# Designing a minibinder for a STAS/SEC14 domain-containing protein

The target was a STAS/SEC14 domain-containing protein from an unclassified Aureispira.

Target sequence: MYIVERKDYGVKITFAGFIREKEMKAWQLEMVKLLKTLPDKFGMLIDMREMKAIPAESQQILMATQKIFKPHVLRSASITAAAITNMQFKRMGDKTKVNETKIFINALEVPNWEEVGETWIVKGTAPEEEGDA

Starting binder: SELEELLNNPNDPPAQKAEKQEIQRSYQEKMEQLRQFAVEEGMSPEEYAREMSILQIMRSMIMLDIDDEFDALQ

Co-folded model of the target and the binder:
């Protein structure tokens, strides 16, 4: 299932359970409609903590939707809860600039993940994990 | 596929293409590490599939961000 919420910073998306092609298409249509009512630039929080494996067809729709939204997303935070993918990636290869607009937060390591994600989205502060200098 | 289109865009400048290739190589390595961990720790098929999906989604998001980064620099 999915939940889409308007927030002061922009949009919060929650994905939970299995999301098959038809449900992901419904989500995409809702996102496209929502985009027409959002400001030109906004922030995005994507909560995937309870998302299960999704089929390739659903992943393709997710990617196509992200492509539509990308020009409008000032900063985003994506939240996971996964044992192996739990590393917080600032950017792939420290030489890229991707982490200037996007972070990944593992909720298993960051209990206040929503506050951390919102601070990144609103302030553009590159958050460090608690205990980093 | 969408990933193949992103990786094989003939209009990508060499630096942009190189960055996408580096991300692809790095995520292939992470996926191999996940496979080895699943065998070693006895990860359930459901948990393995879930973590693989997360890696695939993260790779796709980064690939799209690389396009936006280079467009902003143009």
């Amino acid at each position: 299932m999915y939940i889409v919420e308007r927030k002061d910073y922009g949009v919060k998306i929650t994905f939970a359970g299995f999301i098959r092609e038809k449900e992901m298409k419904a989500w995409q249509l809702e996102m496209v409609k929502l985009l027409k009512t959002l400001p030109d630039k906004f922030g995005m929080l994507i909560d995937m903590r309870e998302m299960k494996a999704i089929p390739a067809e659903s992943q393709q729709i997710l990617m196509a939707t992200q492509k539509i939204f990308k020009p409008h997303v000032l900063r985003s935070a994506s939240i996971t809860a996964a044992a192996i993918t739990n590393m917080q990636f600032k950017r792939m290869g420290d030489k890229t600039k991707v982490n200037e607009t996007k972070i990944f937060i593992n909720a298993l390591e960051v209990p206040n993940w929503e506050e951390v994600g919102e601070t990144w989205i609103v302030k553009g502060t590159a958050p460090e994990e608690e205990g980093d200098a | 596929s969408e990933l193949e289109e992103l990786l094989n865009n003939p209009n990508d400048p060499p630096a942009q293409k190189a960055e996408k290739q580096e991300i692809q190589r790095s995520y292939q390595e992470k996926m191999e590490q996940l496979r080895q961990f699943a065998v070693e720790e006895g990860m359930s098929p459901e948990e393995y599939a879930r973590e693989m999906s997360i890696l695939q989604i993260m790779r796709s998001m980064i690939m799209l961000d690389i396009d936006d980064e280079f467009d902003a620099l143009q």

All structures here were generated by a model, and all effects on binding were predicted from them, not measured.

## The start of helix 3 and nearby helix 2

The first mutant carried E47D, in the binder's helix 3. If tested, it would be expected to come out level with the running best, then the starting design. Neither glutamate nor aspartate held a steady contact with the target, so shortening this acid probably mattered little, although binder F37 did pick up target A83.

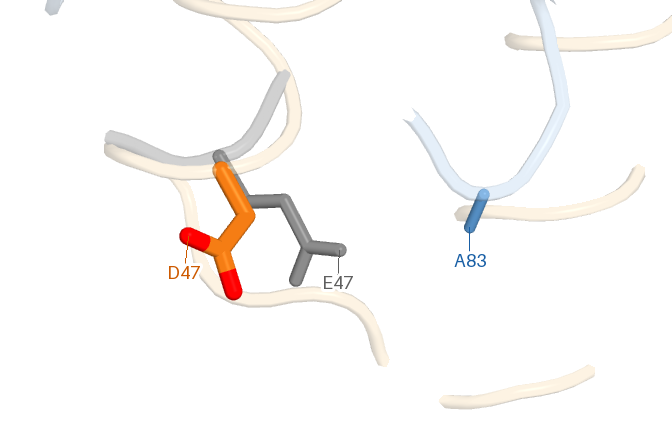
Binder substitution E47D near target A83, with the old side chain in gray, the new one in orange and the target in blue. Dashes in these pictures mark polar contacts in a single prediction; the text goes by what most predictions agree on, which may be fewer bonds.

The next mutant combined F37Y, R50V and Q56H, and its predicted affinity was about unchanged. In helix 2, tyrosine lay against target I84 as phenylalanine had. Valine kept the contact with target K52 but lost arginine's hydrogen bonds to the backbone of target R49, M51 and A81. Histidine only grazed target Q59, to which glutamine had hydrogen-bonded. These polar contacts seemed dispensable, at least in this combination.

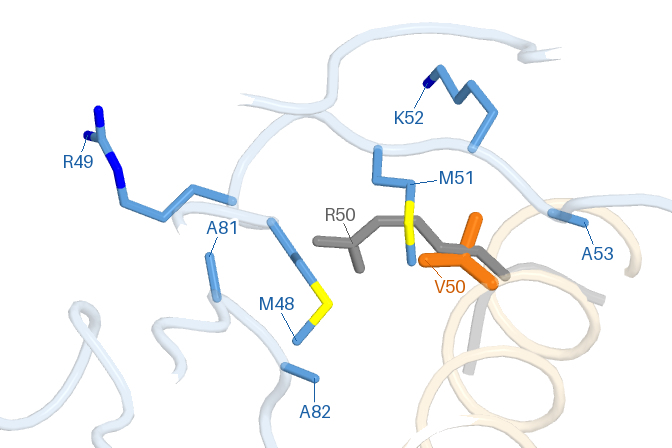
R50V beside target R49, M51, K52 and A81.

Computationally, the binder carrying F37P bound comparably to the running best. Proline gave up the contact with target I84, while binder K30 gained one with target M87. The aromatic ring therefore appeared to contribute little.

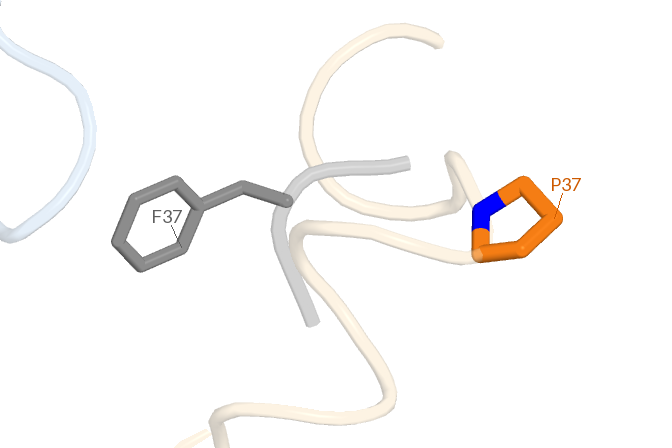
F37P, with the old binder laid onto the new pose and no target residue near enough to draw.

Together, E47F, S53Y and S60L were predicted to weaken binding greatly. The model could not place this mutant reliably. Binder S53 had touched target A53 and hydrogen-bonded to the backbone of target I54, while S60 had rested on target M63. All three replacements were bulkier, so crowding was plausible, but none could be singled out.

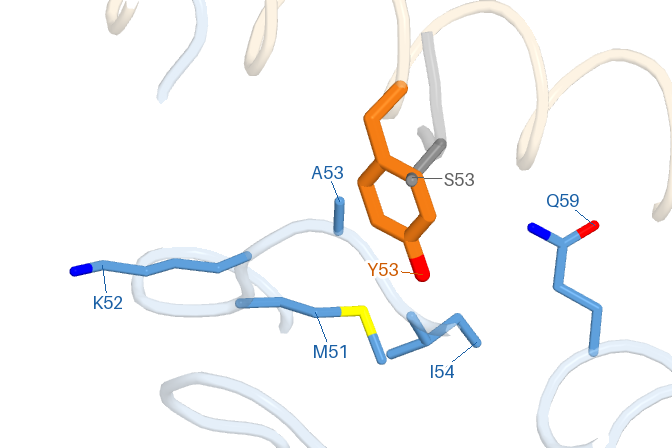
S53Y beside target M51, K52, A53, I54 and Q59.

With I23K, E47L and I57R, the modelled interaction lost much of its strength against the running best, and no dependable pose emerged. Binder I23 had only brushed target M92, and E47 had no steady partner, but I57 had nestled among target M51, I54 and L62. A charge in that hydrophobic patch was the likeliest problem, though it was not tested alone.

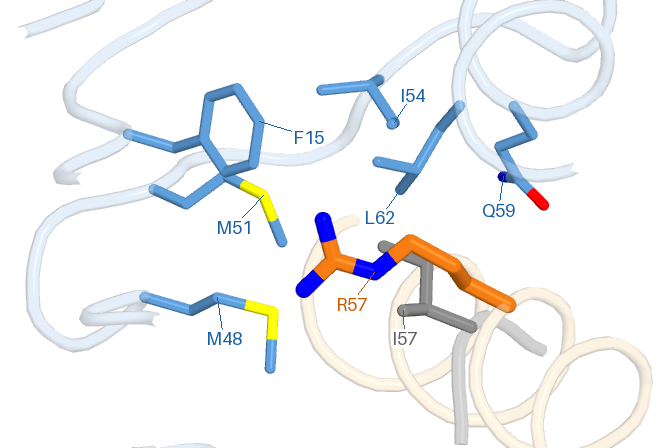
I57R laid onto the earlier design's pose, near target M48, M51, I54 and L62.

## The binding face of helix 3 and its flanks

Following I54F and M58K, predicted binding was enhanced, and this mutant became the running best. Binder I54 had touched target T80 and T85; phenylalanine kept T80 and reached M51 instead of T85. Lysine lost methionine's contact with target F89 but stayed against F104, which its long hydrocarbon stem could suit. Binder E29 and Q33 also gained target M92. The ring may have filled its site better, but the two substitutions shared the credit.

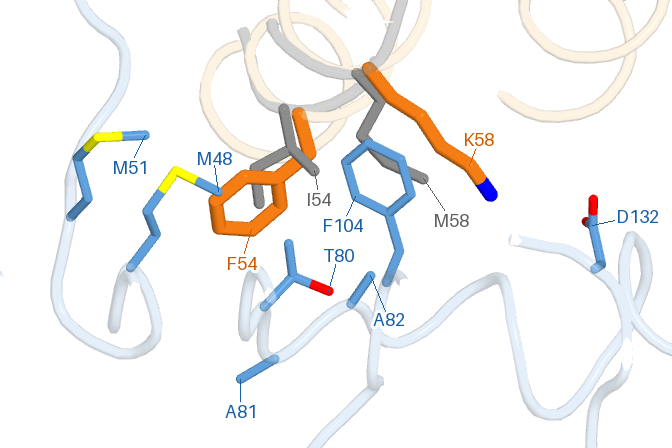
I54F and M58K among target M48, M51, T80, A81 and F104.

If D68E were tested, it should come out level with the running best. Both acids lay against target K70 and formed a salt bridge with it, so the flexible lysine apparently accommodated either length.

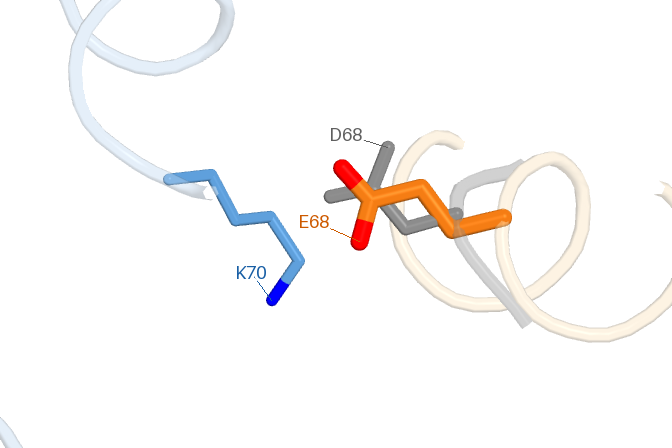
D68E beside target K70.

Predicted affinity after E2T, L55F and M61S was sharply reduced, and the binder's placement became uncertain. Binder E2, in helix 1, had scarcely met target Q60, and L55 had leaned on target F89. Binder M61 had spanned target M63, Q66, K102 and F104, a reach that serine lacks. That loss was a reasonable suspect, as was added bulk at position 55.

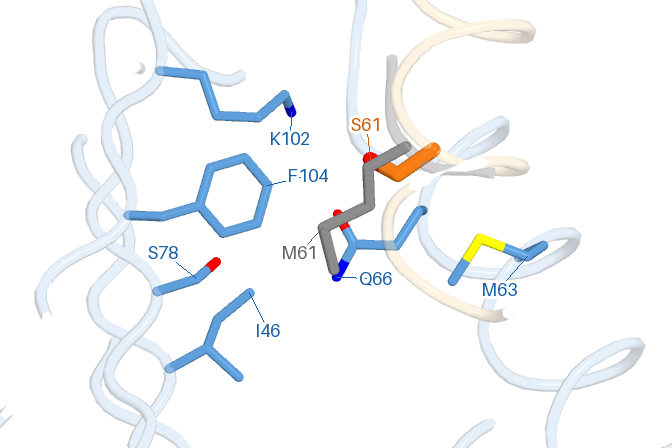
M61S laid onto the earlier design's pose, near target M63, Q66, K102 and F104.

In the calculations, the mutant carrying Q33V, F54Y and I62L bound far less favorably than the running best and had no convincing pose. Binder Q33 had contacted target M92, F54 had sat against target M51 and T80, and I62 had grazed target V98. Tyrosine's hydroxyl may have fitted poorly where the plain ring sat, but the three effects could not be separated.

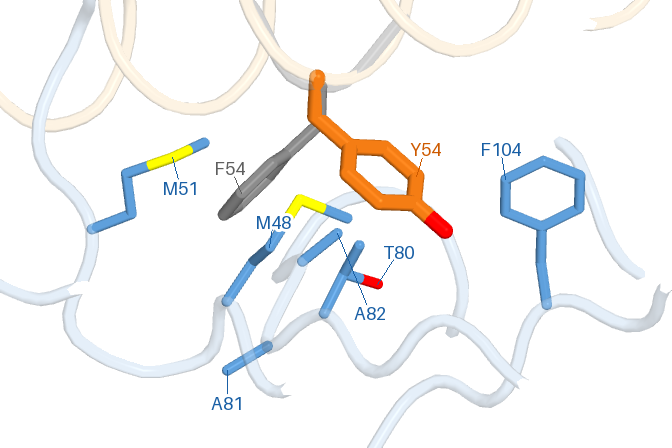
F54Y laid onto the earlier design's pose, near target M48, M51, T80 and A81.

On its own, Q33P was predicted to weaken binding. Glutamine's contact with target M92 disappeared, as did that of binder E29 one turn away. Proline lacks both glutamine's reach and the backbone hydrogen that a helix needs, so it may have disturbed this stretch of helix 2.

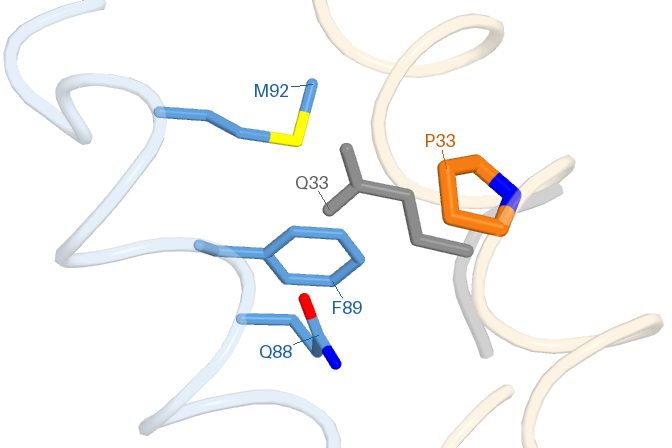
Q33P near target Q88, F89 and M92.

The computed interaction of the E51G and L64F mutant was far weaker than that of the running best. Binder E51 had lain along target A82 and I84, whereas glycine made no lasting contact and may also have loosened helix 3. At position 64, phenylalanine kept target K67 but traded M63 for Q66 and K70. Either change could have been costly.

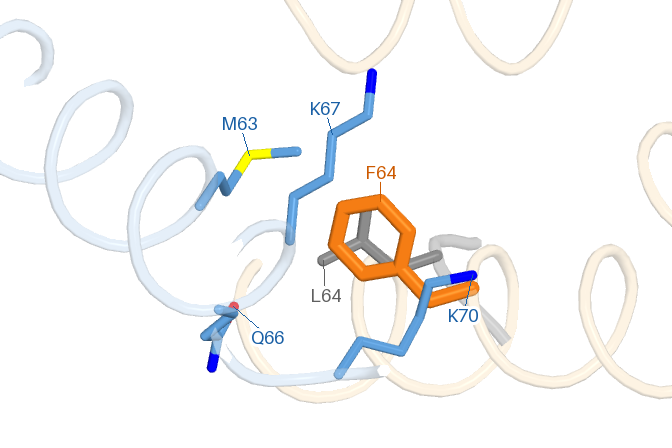
L64F beside target M63, Q66, K67 and K70.

Following F37I, S60Q and D68N, predicted binding was greatly reduced, with no trustworthy pose. Binder F37 had touched target I84 and M87, S60 had touched target M63, and D68 had paired with target K70. Asparagine removed that charge pairing. Since position 37 had earlier tolerated even proline, and S60L had also appeared in a poor mutant, added bulk at position 60 was one possible cause.

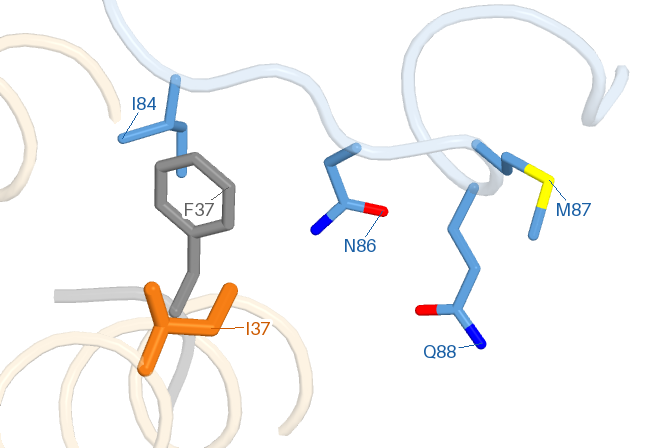
F37I near target I84, N86, M87 and Q88.

If Q33E and F54L were tested together, they should come out behind the running best. Glutamate left target M92 and only skimmed M87 and F89. Leucine made marginal contact with target M51, T80 and A82, where phenylalanine had packed against M51 and T80. Both sites seemed to have loosened.

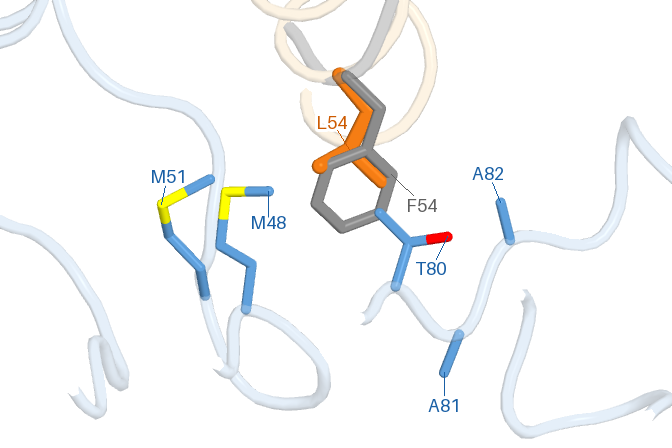
F54L beside target M48, M51, T80, A81 and A82.

Predicted affinity after S53F was essentially unchanged. Serine's hydrogen bond to the backbone of target I54 gave way to a ring spread over target M51, K52, A53, I54 and Q59. Meanwhile, binder R50, F54 and Q56 lost contacts with target K52, M51 and Q59, respectively, so gains and losses may have cancelled. Bulk at position 53 was thus unlikely to explain the earlier S53Y mutant by itself.

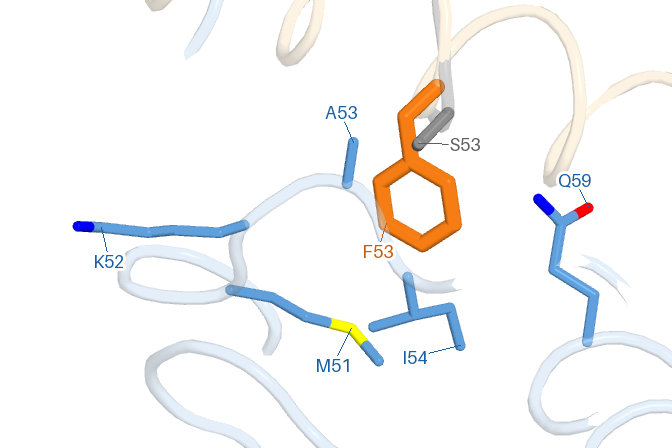
S53F beside target M51, K52, A53, I54 and Q59.

Computationally, the binder carrying F54I, Q56E and K58M bound unfavorably compared with the running best. Two of these substitutions restored starting residues, and the pose shifted. Isoleucine kept target T80 but lost M51, methionine regained target F89, and glutamate still hydrogen-bonded to target Q59. Binder E29 and Q33 lost target M92. This supported the value of the F54 and K58 pair without separating them.

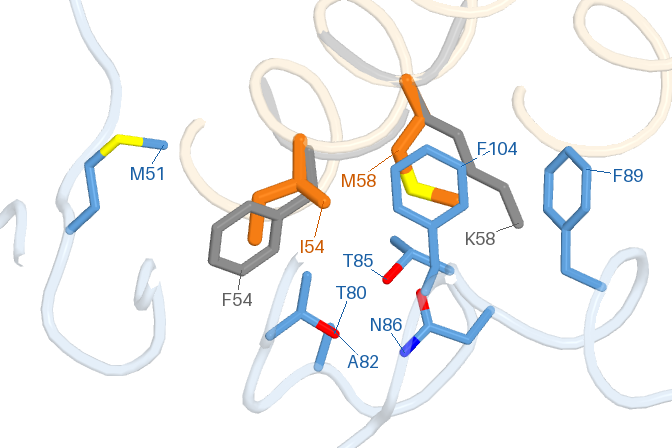
F54I and K58M among target M51, T80, T85, F89 and F104.

## The target's Q59–K70 helix and A81–I84 loop

The single substitution S60A was predicted to improve binding and was carried forward. Alanine rested on target M63 as serine had, and binder L64 gained target Q66. A small nonpolar group probably suited the methionine better than a hydroxyl did, and alanine also favors helix formation.

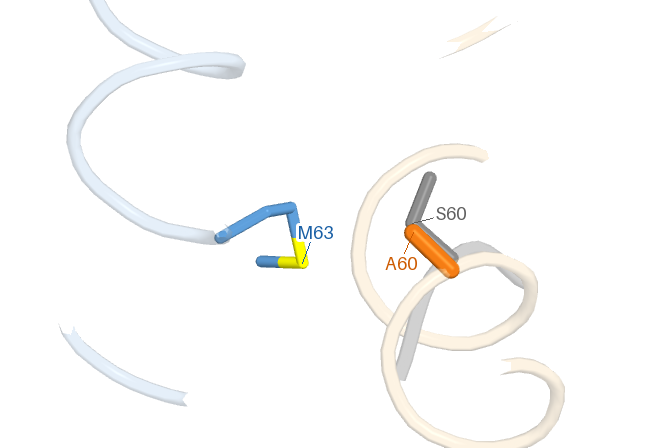
S60A beside target M63.

With L64T, the modelled interaction lost a great deal of strength against the running best. Leucine had packed along target Q66, K67 and K70, which threonine hardly reached. Binder S53 and Q56 also lost their hydrogen bonds to the target. Long polar side chains offer hydrocarbon stems to pack against, and leucine probably covered these better than short, polar threonine could.

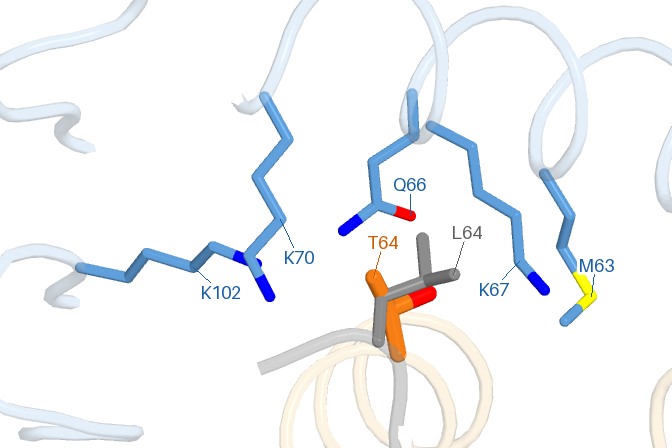
L64T beside target M63, Q66, K67, K70 and K102.

Following E51Q, Q56E and D68A, predicted binding was enhanced, and all three entered the running best. Binder E51 had touched target A82 and hydrogen-bonded to the backbone of A83. Glutamine kept both interactions and added a bond to the backbone of target A81, which binder R50 relinquished. Unlike glutamate, its amide can donate a hydrogen bond, which may have suited this loop.

Binder E56 bonded to target Q59 through a backbone interaction. Alanine at position 68 still touched target K70, showing that this salt bridge could be spared here. No substitution could be credited individually.

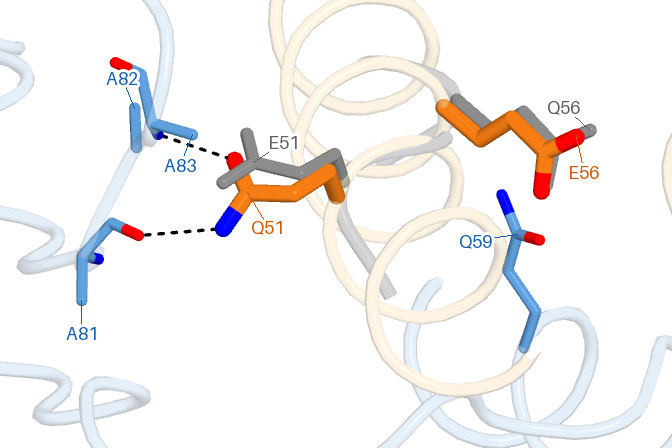
E51Q and Q56E near target Q59, A81, A82 and A83.

If Q51E, F54L and L64I were tested together, they should come out behind the running best. Glutamate lost the bond to the backbone of target A81, which returned to binder R50. Leucine at position 54 kept only target T80, whereas phenylalanine had also reached M48, M51 and A81. Isoleucine at position 64 retained target M63 and K67 and added K70, so the contacts pointed mainly to positions 51 and 54.

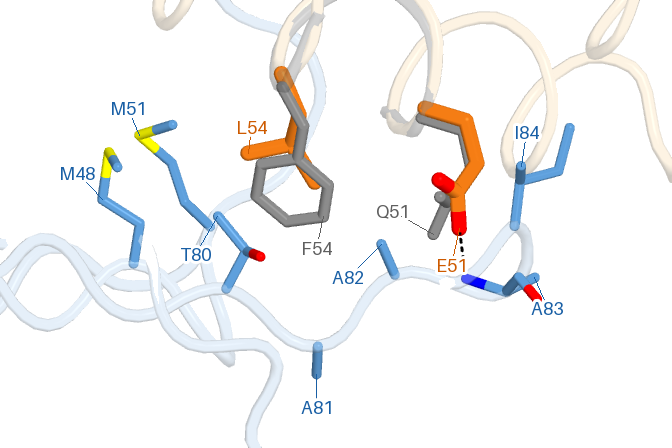
Q51E and F54L among target M48, M51, T80, A81, A82 and A83.

## What the predictions favored

The best design overall carried E51Q, I54F, Q56E, M58K, S60A and D68A. It was predicted to bind far better than the starting design, with a confidently modelled interface.

Best binder: SELEELLNNPNDPPAQKAEKQEIQRSYQEKMEQLRQFAVEEGMSPEEYARQMSFLEIKRAMIMLDIDAEFDALQ

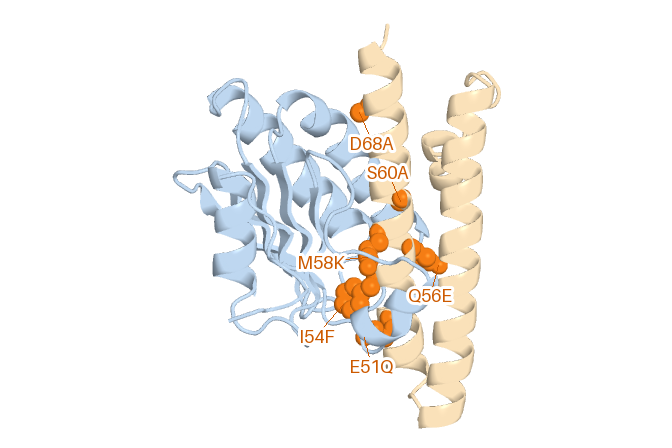
The whole final complex, with the target in pale blue, the binder in pale orange and side chains that differ from the start as orange spheres.

The predictions favored a helix 3 that laid hydrophobic side chains along the target. Phenylalanine at binder position 54 covered target M48, M51, T80 and A81, and every mutant that replaced it fared worse, though always with other substitutions present. Binder I57 met target M48, M51, I54, L62 and M63, while binder M61 reached across to target F104. The clearest single-substitution evidence favored small, nonpolar alanine at position 60, against target M63, and leucine over threonine at position 64, against target K67.

Around that core, the models favored glutamine at binder position 51 for the backbone of target A81 and A83, lysine at 58 as the companion of F54, and glutamine at 33 near target F89 and M92. Binder D65 formed salt bridges with target K70 and K102 but was never varied. Positions 37, 47, 50, 53, 56 and 68 each accepted some change.

The predictions argued against proline at binder position 33 and threonine at 64. Less certainly, because these came in combinations, they also disfavored glycine at 51, a charge at 57, bulk at 60 and a short polar side chain at 61.